Mutating a minibinder against a MalT-like TPR protein

The target is a MalT-like TPR region domain-containing protein from Strongyloidea.

Target sequence: MKDADKASKACFELAKAGERLCREGKFHEAIPRFLDALRLGTTNLSTLSAIYCQLGNAYFSVNDMDDAFIYHSYDAVVARLMHDRLGEAKAYGNMGNVKKMKEEFADALDLTRRQLSIASELDDKVS

Starting binder sequence: MSDDEELILGMKSLDDSDDDSPETKKKKKKLSKKIAKYNLKQAIKLYMEENGGDDEDEEELEALE

Here is the predicted structure of the unmutated complex.
Amino acid sequence: MKDADKASKACFELAKAGERLCREGKFHEAIPRFLDALRLGTTNLSTLSAIYCQLGNAYFSVNDMDDAFIYHSYDAVVARLMHDRLGEAKAYGNMGNVKKMKEEFADALDLTRRQLSIASELDDKVS
Amino acid sequence: MSDDEELILGMKSLDDSDDDSPETKKKKKKLSKKIAKYNLKQAIKLYMEENGGDDEDEEELEALE
């Protein structure tokens, strides 16, 4: 309970450190921070989503497309659990970009269509 | 012993290593992916427990198995 609070805070602080490194373009240094955050673990969905998203972006930046895809796919699942439709669409877009870099264009098109479907859904609600 | 319990034991073993060899880095990367998957499975289970999971949530959990 109180130990879980300490672990959750430590996980969040590691994720924040990784985020700062990403903003500085230091992706190779950011990855270990995010991985250490996952080793501590968290049940906070927003924190978990941020870690997966940033790991996906960092691996994409260092041209590890297989890992980039995996972590962005995990972010998509967390976004769905959170009912974060915008976040889900962004994850599909990121996954599509990975598939495009791998020249897997059929998969890239499918993921982009999923992203656009959500964007269309959200535009209708605003209208 | 479950796969999740083996993961936790593997984490303890790697924590005792100061070796930065290519073999150890490969093991850490492989373990990190298992840890990431474990965190996601736990998040889905907790969500289902707190919110009453549906068929989609169960399908996601089974896909991770």
């Amino acid at each position: 309970m109180k130990d879980a609070d300490k672990a959750s805070k430590a996980c969040f602080e590691l994720a924040k450190a990784g985020e700062r490194l990403c903003r500085e373009g230091k992706f190779h240094e950011a990855i270990p921070r995010f991985l250490d955050a996952l080793r501590l673990g968290t049940t906070n969905l927003s924190t978990l989503s941020a870690i997966y998203c940033q790991l996906g972006n960092a691996y994409f930046s260092v041209n590890d497309m297989d890992d980039a895809f995996i972590y962005h796919s995990y972010d998509a699942v967390v976004a769905r659990l959170m009912h974060d439709r915008l976040g889900e669409a962004k994850a599909y877009g990121n996954m599509g970009n990975v598939k495009k870099m791998k020249e897997e264009f059929a998969d890239a098109l499918d993921l982009t269509r999923r992203q656009l479907s959500i964007a269309s859904e959200l535009d209708d609600k605003v209208s | 012993m479950s796969d999740d319990e083996e993961l936790i034991l593997g984490m303890k073993s790697l924590d005792d290593s100061d070796d930065d060899s290519p073999e150890t880095k490969k093991k850490k990367k492989k373990l990190s992916k298992k840890i990431a998957k474990y965190n996601l499975k736990q998040a889905i289970k907790l969500y289902m427990e707190e919110n009453g999971g549906d068929d989609e949530d169960e399908e996601e959990l089974e896909a991770l198995e």

All structures and outcomes here are computed predictions, and none has been confirmed by experiment.

Q: Round 1 uses the starting binder as the template, meaning the best design so far. What do the binder mutations D15Y, K37I and Y47L do to predicted affinity?

A: They reduce it, so the template stays. In the template, D15 forms a salt bridge with target R39, K37 lies against target Y74, and Y47 rests on target L81 while hydrogen bonding to target H83. The mutant cannot be placed reliably, but losing the charge at 15 and the hydroxyl at 47 may contribute.

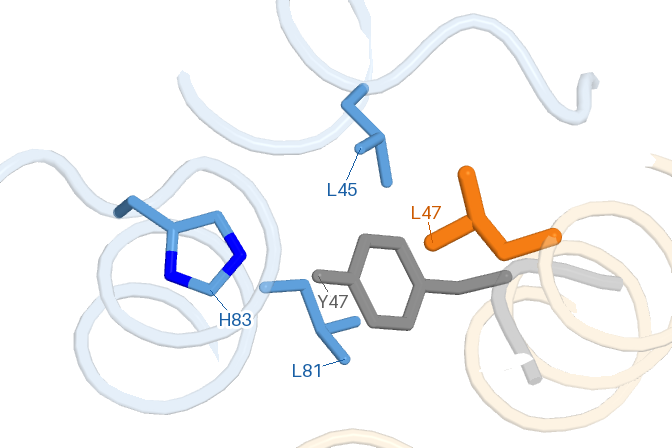
Y47L near target L45, L81 and H83, with the old side chain gray, the new one orange and target residues blue. Each close-up shows one of several predicted models, with close polar atoms joined by dashes; a bond that most other predictions lack is treated as absent in the text.

Q: In round 2, is any binding penalty predicted from D15S, S32W and A43R?

A: Yes, a large one. The template's D15 pairs with target R39, S32 sits against target L35, and A43 grazes target L45, L48 and L81. No dependable complex emerges for the mutant. Tryptophan and arginine may crowd spaces that suit small residues, though the removed aspartate could also matter.

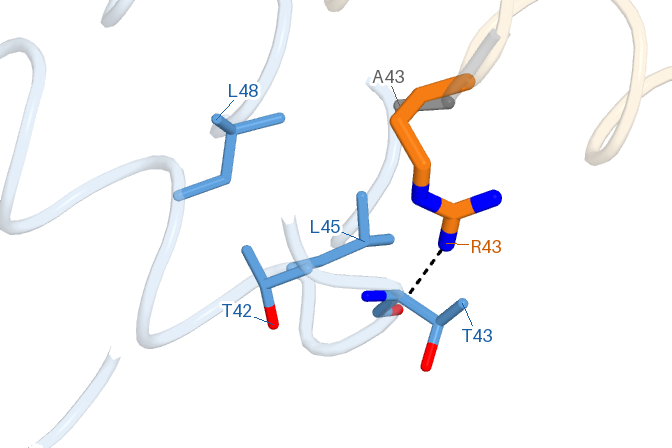
A43R with target T42, T43, L45 and L48.

Q: Do K33R and L46K, in round 3, improve modelled recognition of the target?

A: Yes, modelled recognition improves, and this design becomes the template. Both mutations lie in binder helix 2. R33 keeps the lysine's salt bridge to target D67 and also reaches target I70. K46 lies against target T43 as leucine did, but adds a hydrogen bond to it. Binder N39 also gains contact with target L48. Each mutation preserves an interaction and adds to it, so either could be responsible.

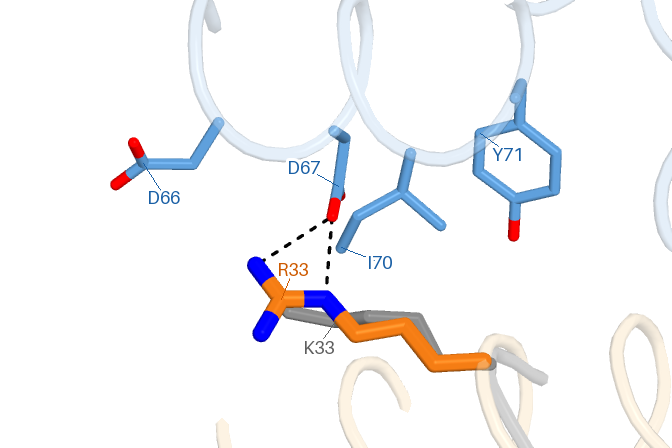
K33R with target D66, D67, I70 and Y71.

Q: What do round 4's S32N and E60I do to computed affinity?

A: They leave it about the same, and the template is unchanged. N32 touches target L35 just as serine does. In helix 3, E60 contacts target V77 and forms a salt bridge with target R80, whereas I60 simply leans on R80. Binder D57 also loses its bridge to that arginine. These bridges seem dispensable here, unless S32N offsets their loss.

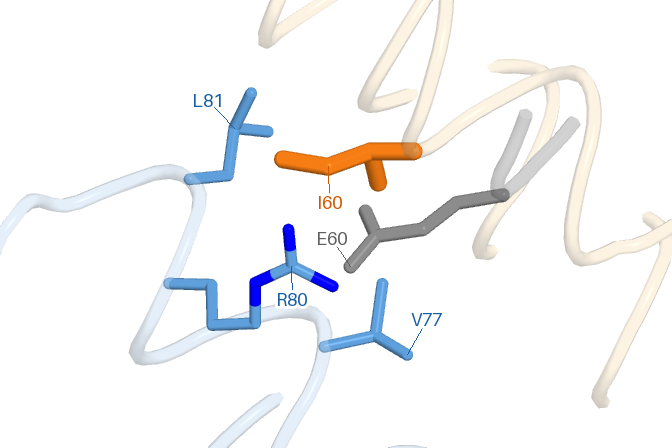
E60I with target V77, R80 and L81.

Q: Is there any expected binding penalty from N39L and L64F in round 5?

A: Yes, a penalty is predicted. Binder N39 hydrogen bonds to the backbone of target L38 and T42, which a leucine side chain cannot do, and L39 only nestles against target G41 and L48. Binder K46 loses its hold on target T43, among other shifts. F64 gains contact with target S73 and V77, but the added packing apparently does not repay the lost polar bonds.

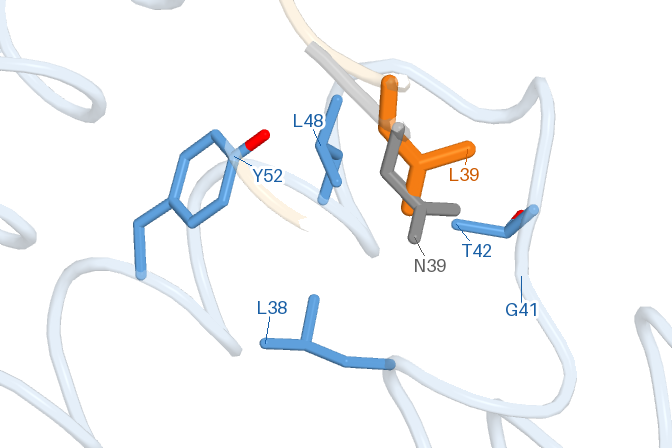
N39L with target L38, G41, T42, L48 and Y52.

Q: Does round 6, with A36L and L40E, improve predicted recognition?

A: No, predicted recognition becomes far worse. Binder A36 fits against target Y71 and Y74, and binder L40 against target Y52, Y74 and V77. Both hydrogen bond through their backbones to that Y52. The mutant has no trustworthy placement. Plausibly leucine is too large for the alanine's space, and glutamate is costly to bury among aromatic and nonpolar groups.

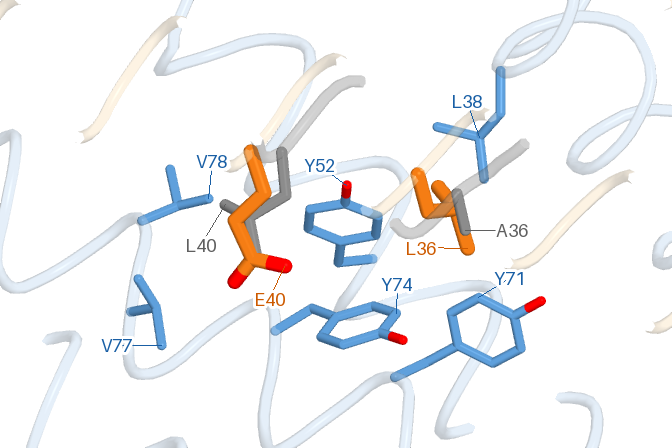
A36L and L40E with target L38, Y52, Y71, Y74, V77 and V78.

Q: What happens to modelled affinity with A36M and Y47F in round 7?

A: It falls sharply, and the binder's position becomes uncertain. Methionine again puts bulk where A36 meets the target's tyrosines, while phenylalanine lacks the hydroxyl that Y47 can offer target H83. Crowding at 36 would agree with round 6, but neither round tests that position alone.

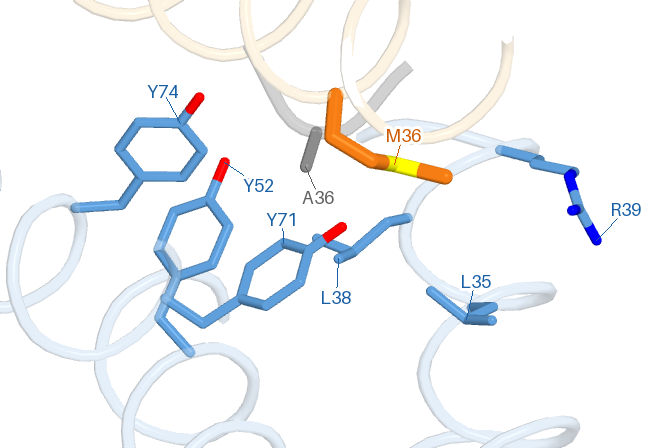
A36M with target L35, L38, R39, Y52, Y71 and Y74.

Q: Do R33K and L40P carry a predicted binding penalty in round 8?

A: Yes, a heavy one, with no reliable complex to inspect. R33K restores a lysine that paired with target D67 in the starting binder, so suspicion falls mainly on L40P. Proline tends to break helices, and here it replaces a leucine in helix 2 that is seated on target Y52, Y74 and V77.

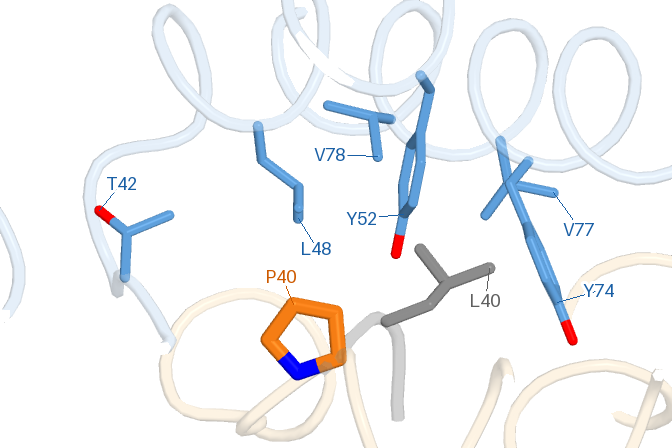
L40P with target T42, L48, Y52, Y74, V77 and V78.

Q: In round 9, do S17L, K37R and E56R confer better computed recognition?

A: Yes, computed recognition improves, and all three enter the template. Binder position 17 has no lasting target contact before or after, and R37 lies on target Y74 as lysine did. R56 still rests against target R80, but a salt bridge gives way to neighboring positive charges. Binder N39 also loses contact with target L48. These contacts do not explain the gain.

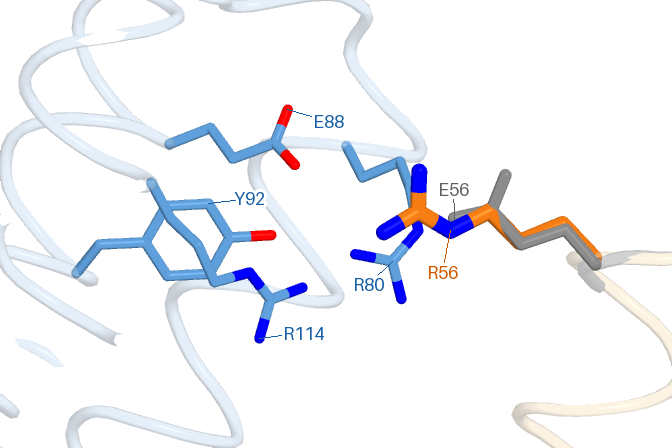
E56R with target R80, E88, Y92 and R114.

Q: What do D54T and E62A do to predicted affinity in round 10?

A: They raise it, and both are carried into the template. Neither binder position 54, in a loop, nor 62, in helix 3, contacts the target steadily before or after. However, binder R56 now forms a salt bridge with target E88. Removing nearby acidic side chains may free that arginine to pair with the target, an indirect effect that cannot be assigned to either mutation alone.

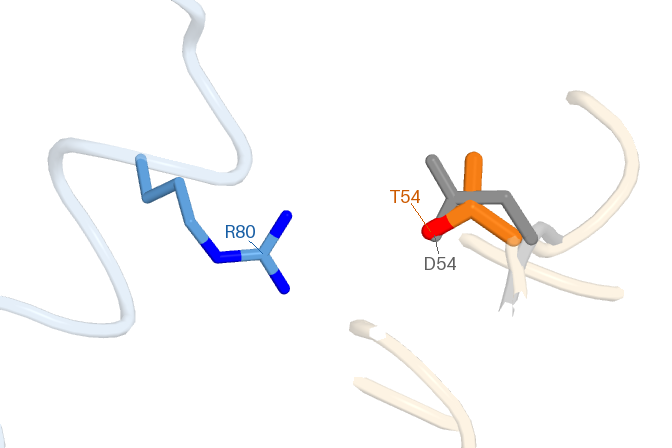
D54T with target R80.

Q: Is any binding penalty computed for R56E and E60I in round 11?

A: Yes, there is a computed penalty. E56 bridges to target R80 but gives up the link to target E88, and I60 cannot keep glutamate's bridge to R80. Binder I44, Y47 and D57 also lose interactions with target V77, H83 and R80, respectively. Since E60I is tolerated in round 4, R56E is the likelier cause.

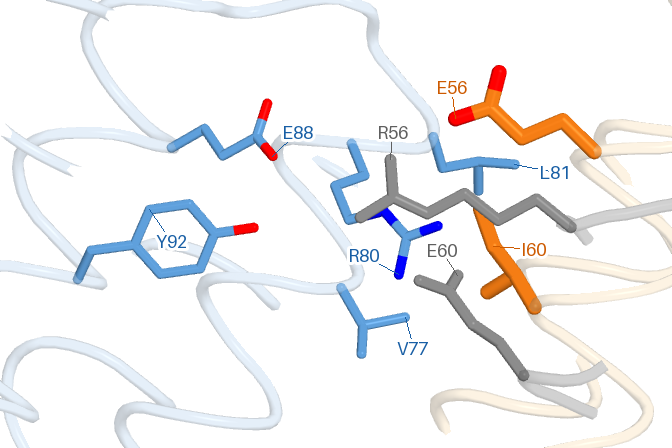
R56E and E60I with target V77, R80, L81, E88 and Y92.

Q: Do round 12's L7I and R56E improve modelled recognition?

A: No, modelled recognition worsens. Binder position 7 makes no steady target contact with either side chain, though its neighbor I8 loses touch with target R39. E56 again pairs with target R80 in place of E88. Together with round 11, this suggests that arginine suits position 56 better, despite the like charge beside it.

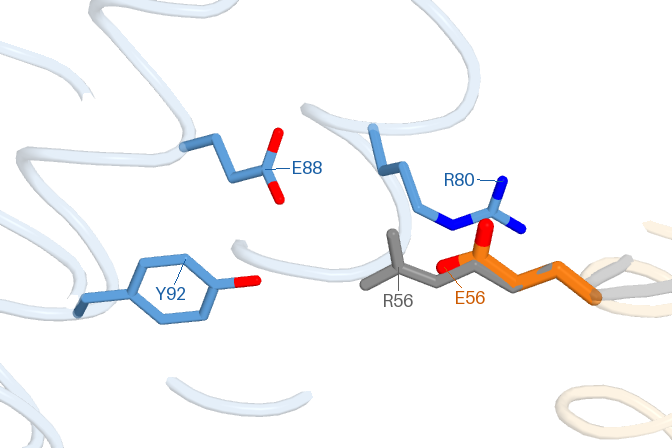
R56E with target R80, E88 and Y92.

Q: Round 13 repeats S32N and E60I on the current template. What do they do to expected affinity?

A: They leave it roughly unchanged and are not kept. N32 preserves the contact with target L35, while I60 touches target R80 without the salt bridge or the contact with target V77. Packing shifts elsewhere: binder A43 and Y47 meet target L45, for example, while binder I44 leaves V77. Gains and losses may be cancelling.

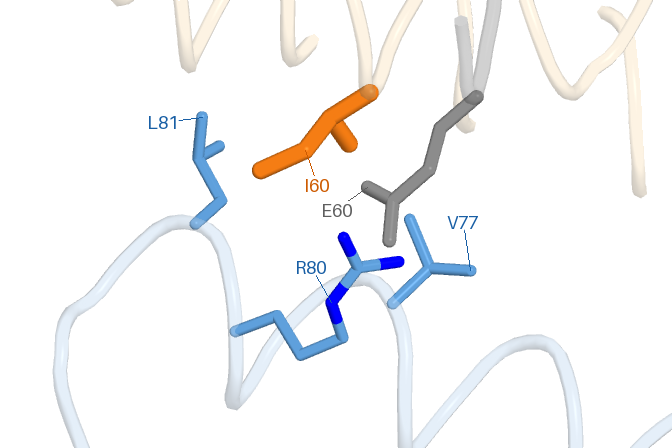
E60I with target V77, R80 and L81.

Q: Is a binding penalty predicted for M11Y, K29I and R56D in round 14?

A: Yes, predicted binding weakens. Y11 lies against target R39 as methionine does. I29, however, loses lysine's salt bridges to target D64 and D67, and the short D56 only brushes target R80, with no link to target E88. Removing positive charges that face acidic target residues is a likely cause, though their shares cannot be separated.

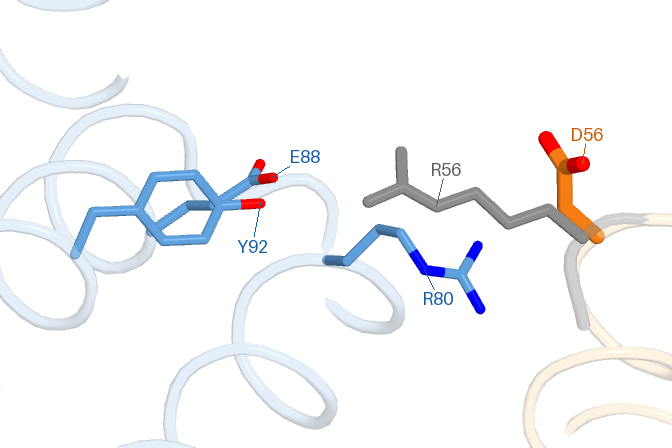
R56D with target R80, E88 and Y92.

Q: In round 15, do K29I, R33K and I35V give better predicted recognition?

A: No, predicted recognition is much worse. I29 has no steady target contact, K33 keeps the bridge to target D67 but misses target I70, and the smaller V35 holds target L38 but not R39. Binder A36 also loses contact with target Y74, and binder N39 its bond to the backbone of target T42. Several small losses along helix 2 seem to add up.

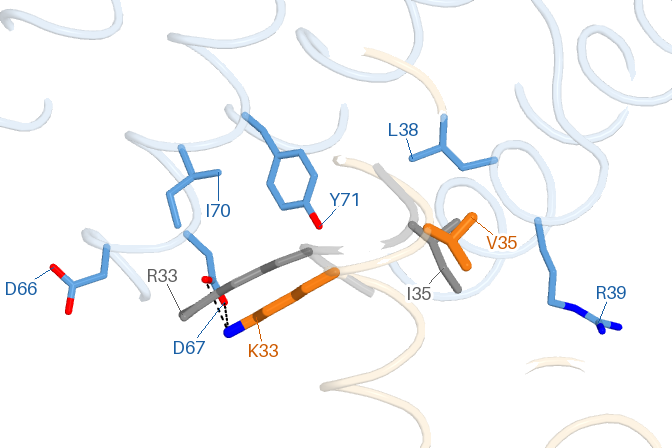
R33K and I35V with target L38, R39, D66, D67, I70 and Y71.

Q: What do R33D, L40Y and I44K do to computed affinity in round 16?

A: They reduce it greatly. No credible bound arrangement is found, so only the template offers clues. D33 would face the like charge of target D67, Y40 would add bulk against target Y52 and Y74, and K44 would bring a charge to where isoleucine meets the nonpolar target V77 and L81. Any of these could do harm.

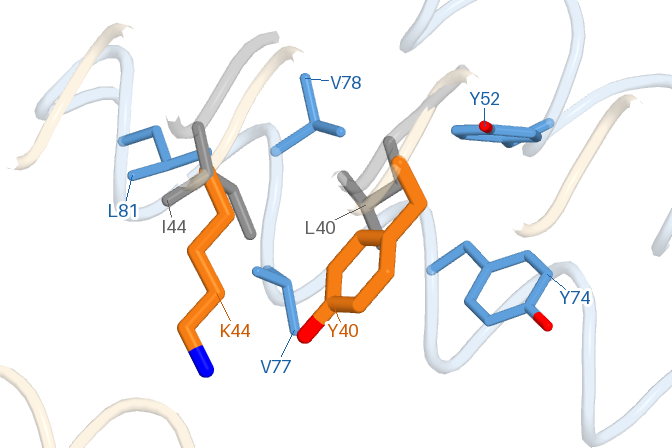
L40Y and I44K with target Y52, Y74, V77, V78 and L81.

Q: Is there any modelled binding penalty from Q42E and L64M in round 17?

A: Yes, modelled binding is weaker. Binder position 42 only skims target T43 with either side chain, and M64 loses leucine's faint contact with target Y74. Farther away, binder I44 parts from target L81, and binder R56 from target E88. Those losses may matter, but the local contacts do not explain how they arise.

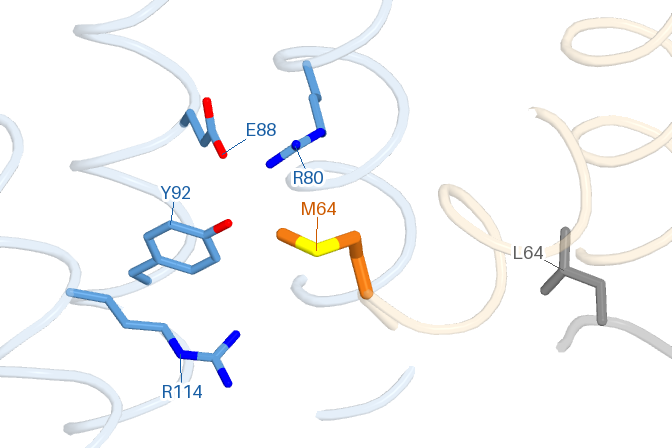
L64M, with the old binder laid onto the new pose and target R80, E88, Y92 and R114 drawn.

The best design overall is the template from round 10, which carries S17L, K33R, K37R, L46K, D54T, E56R and E62A. It is predicted to bind far better than the starting binder, and its interface is modelled with confidence.

Final binder sequence: MSDDEELILGMKSLDDLDDDSPETKKKKKKLSRKIARYNLKQAIKKYMEENGGTDRDEEELAALE

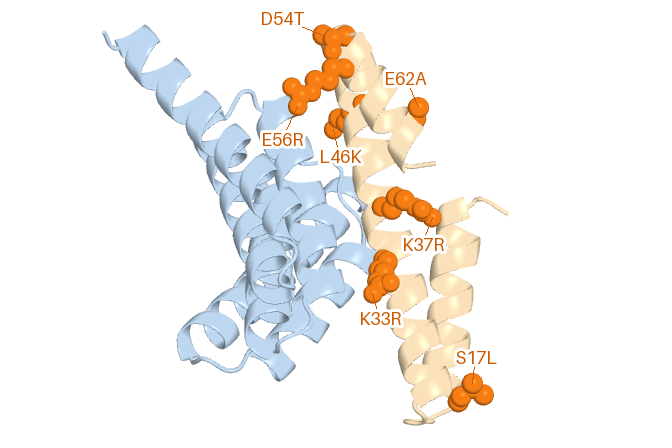
The whole final complex, with the target pale blue, the binder pale orange and side chains that differ from the start as orange spheres.

The predictions favor a binder whose helix 2 carries most of the interface. At its center, they favor a small A36 against target Y71 and Y74, and aliphatic L40 and I44 across the surface formed by target Y52, Y74, V77 and L81. Binder I35 adds packing on target L38 and R39, and helix 1 meets that same arginine with nonpolar I8 and M11 and acidic D15.

Around this core, the favored design has hydrogen bonds from binder N39 to the backbone of target L38 and T42, from K46 to target T43, and from Y47 to target H83. Positive binder side chains suit the acidic sites: K29 at target D64 and D67, R33 at target D67, and R56 at target E88, perhaps helped by having fewer acidic neighbors. Binder positions 32 and 60 appear more forgiving, at least toward asparagine and isoleucine together.

Because the mutations come in groups, each single-position preference is an inference. Within that limit, the predictions favor avoiding bulk at binder positions 36 and 43, charge, proline or a large ring at 40, and charge at 44. They also disfavor acidic residues at 33 or 56, and replacements that strip the polar groups from 15, 29, 39 or 47.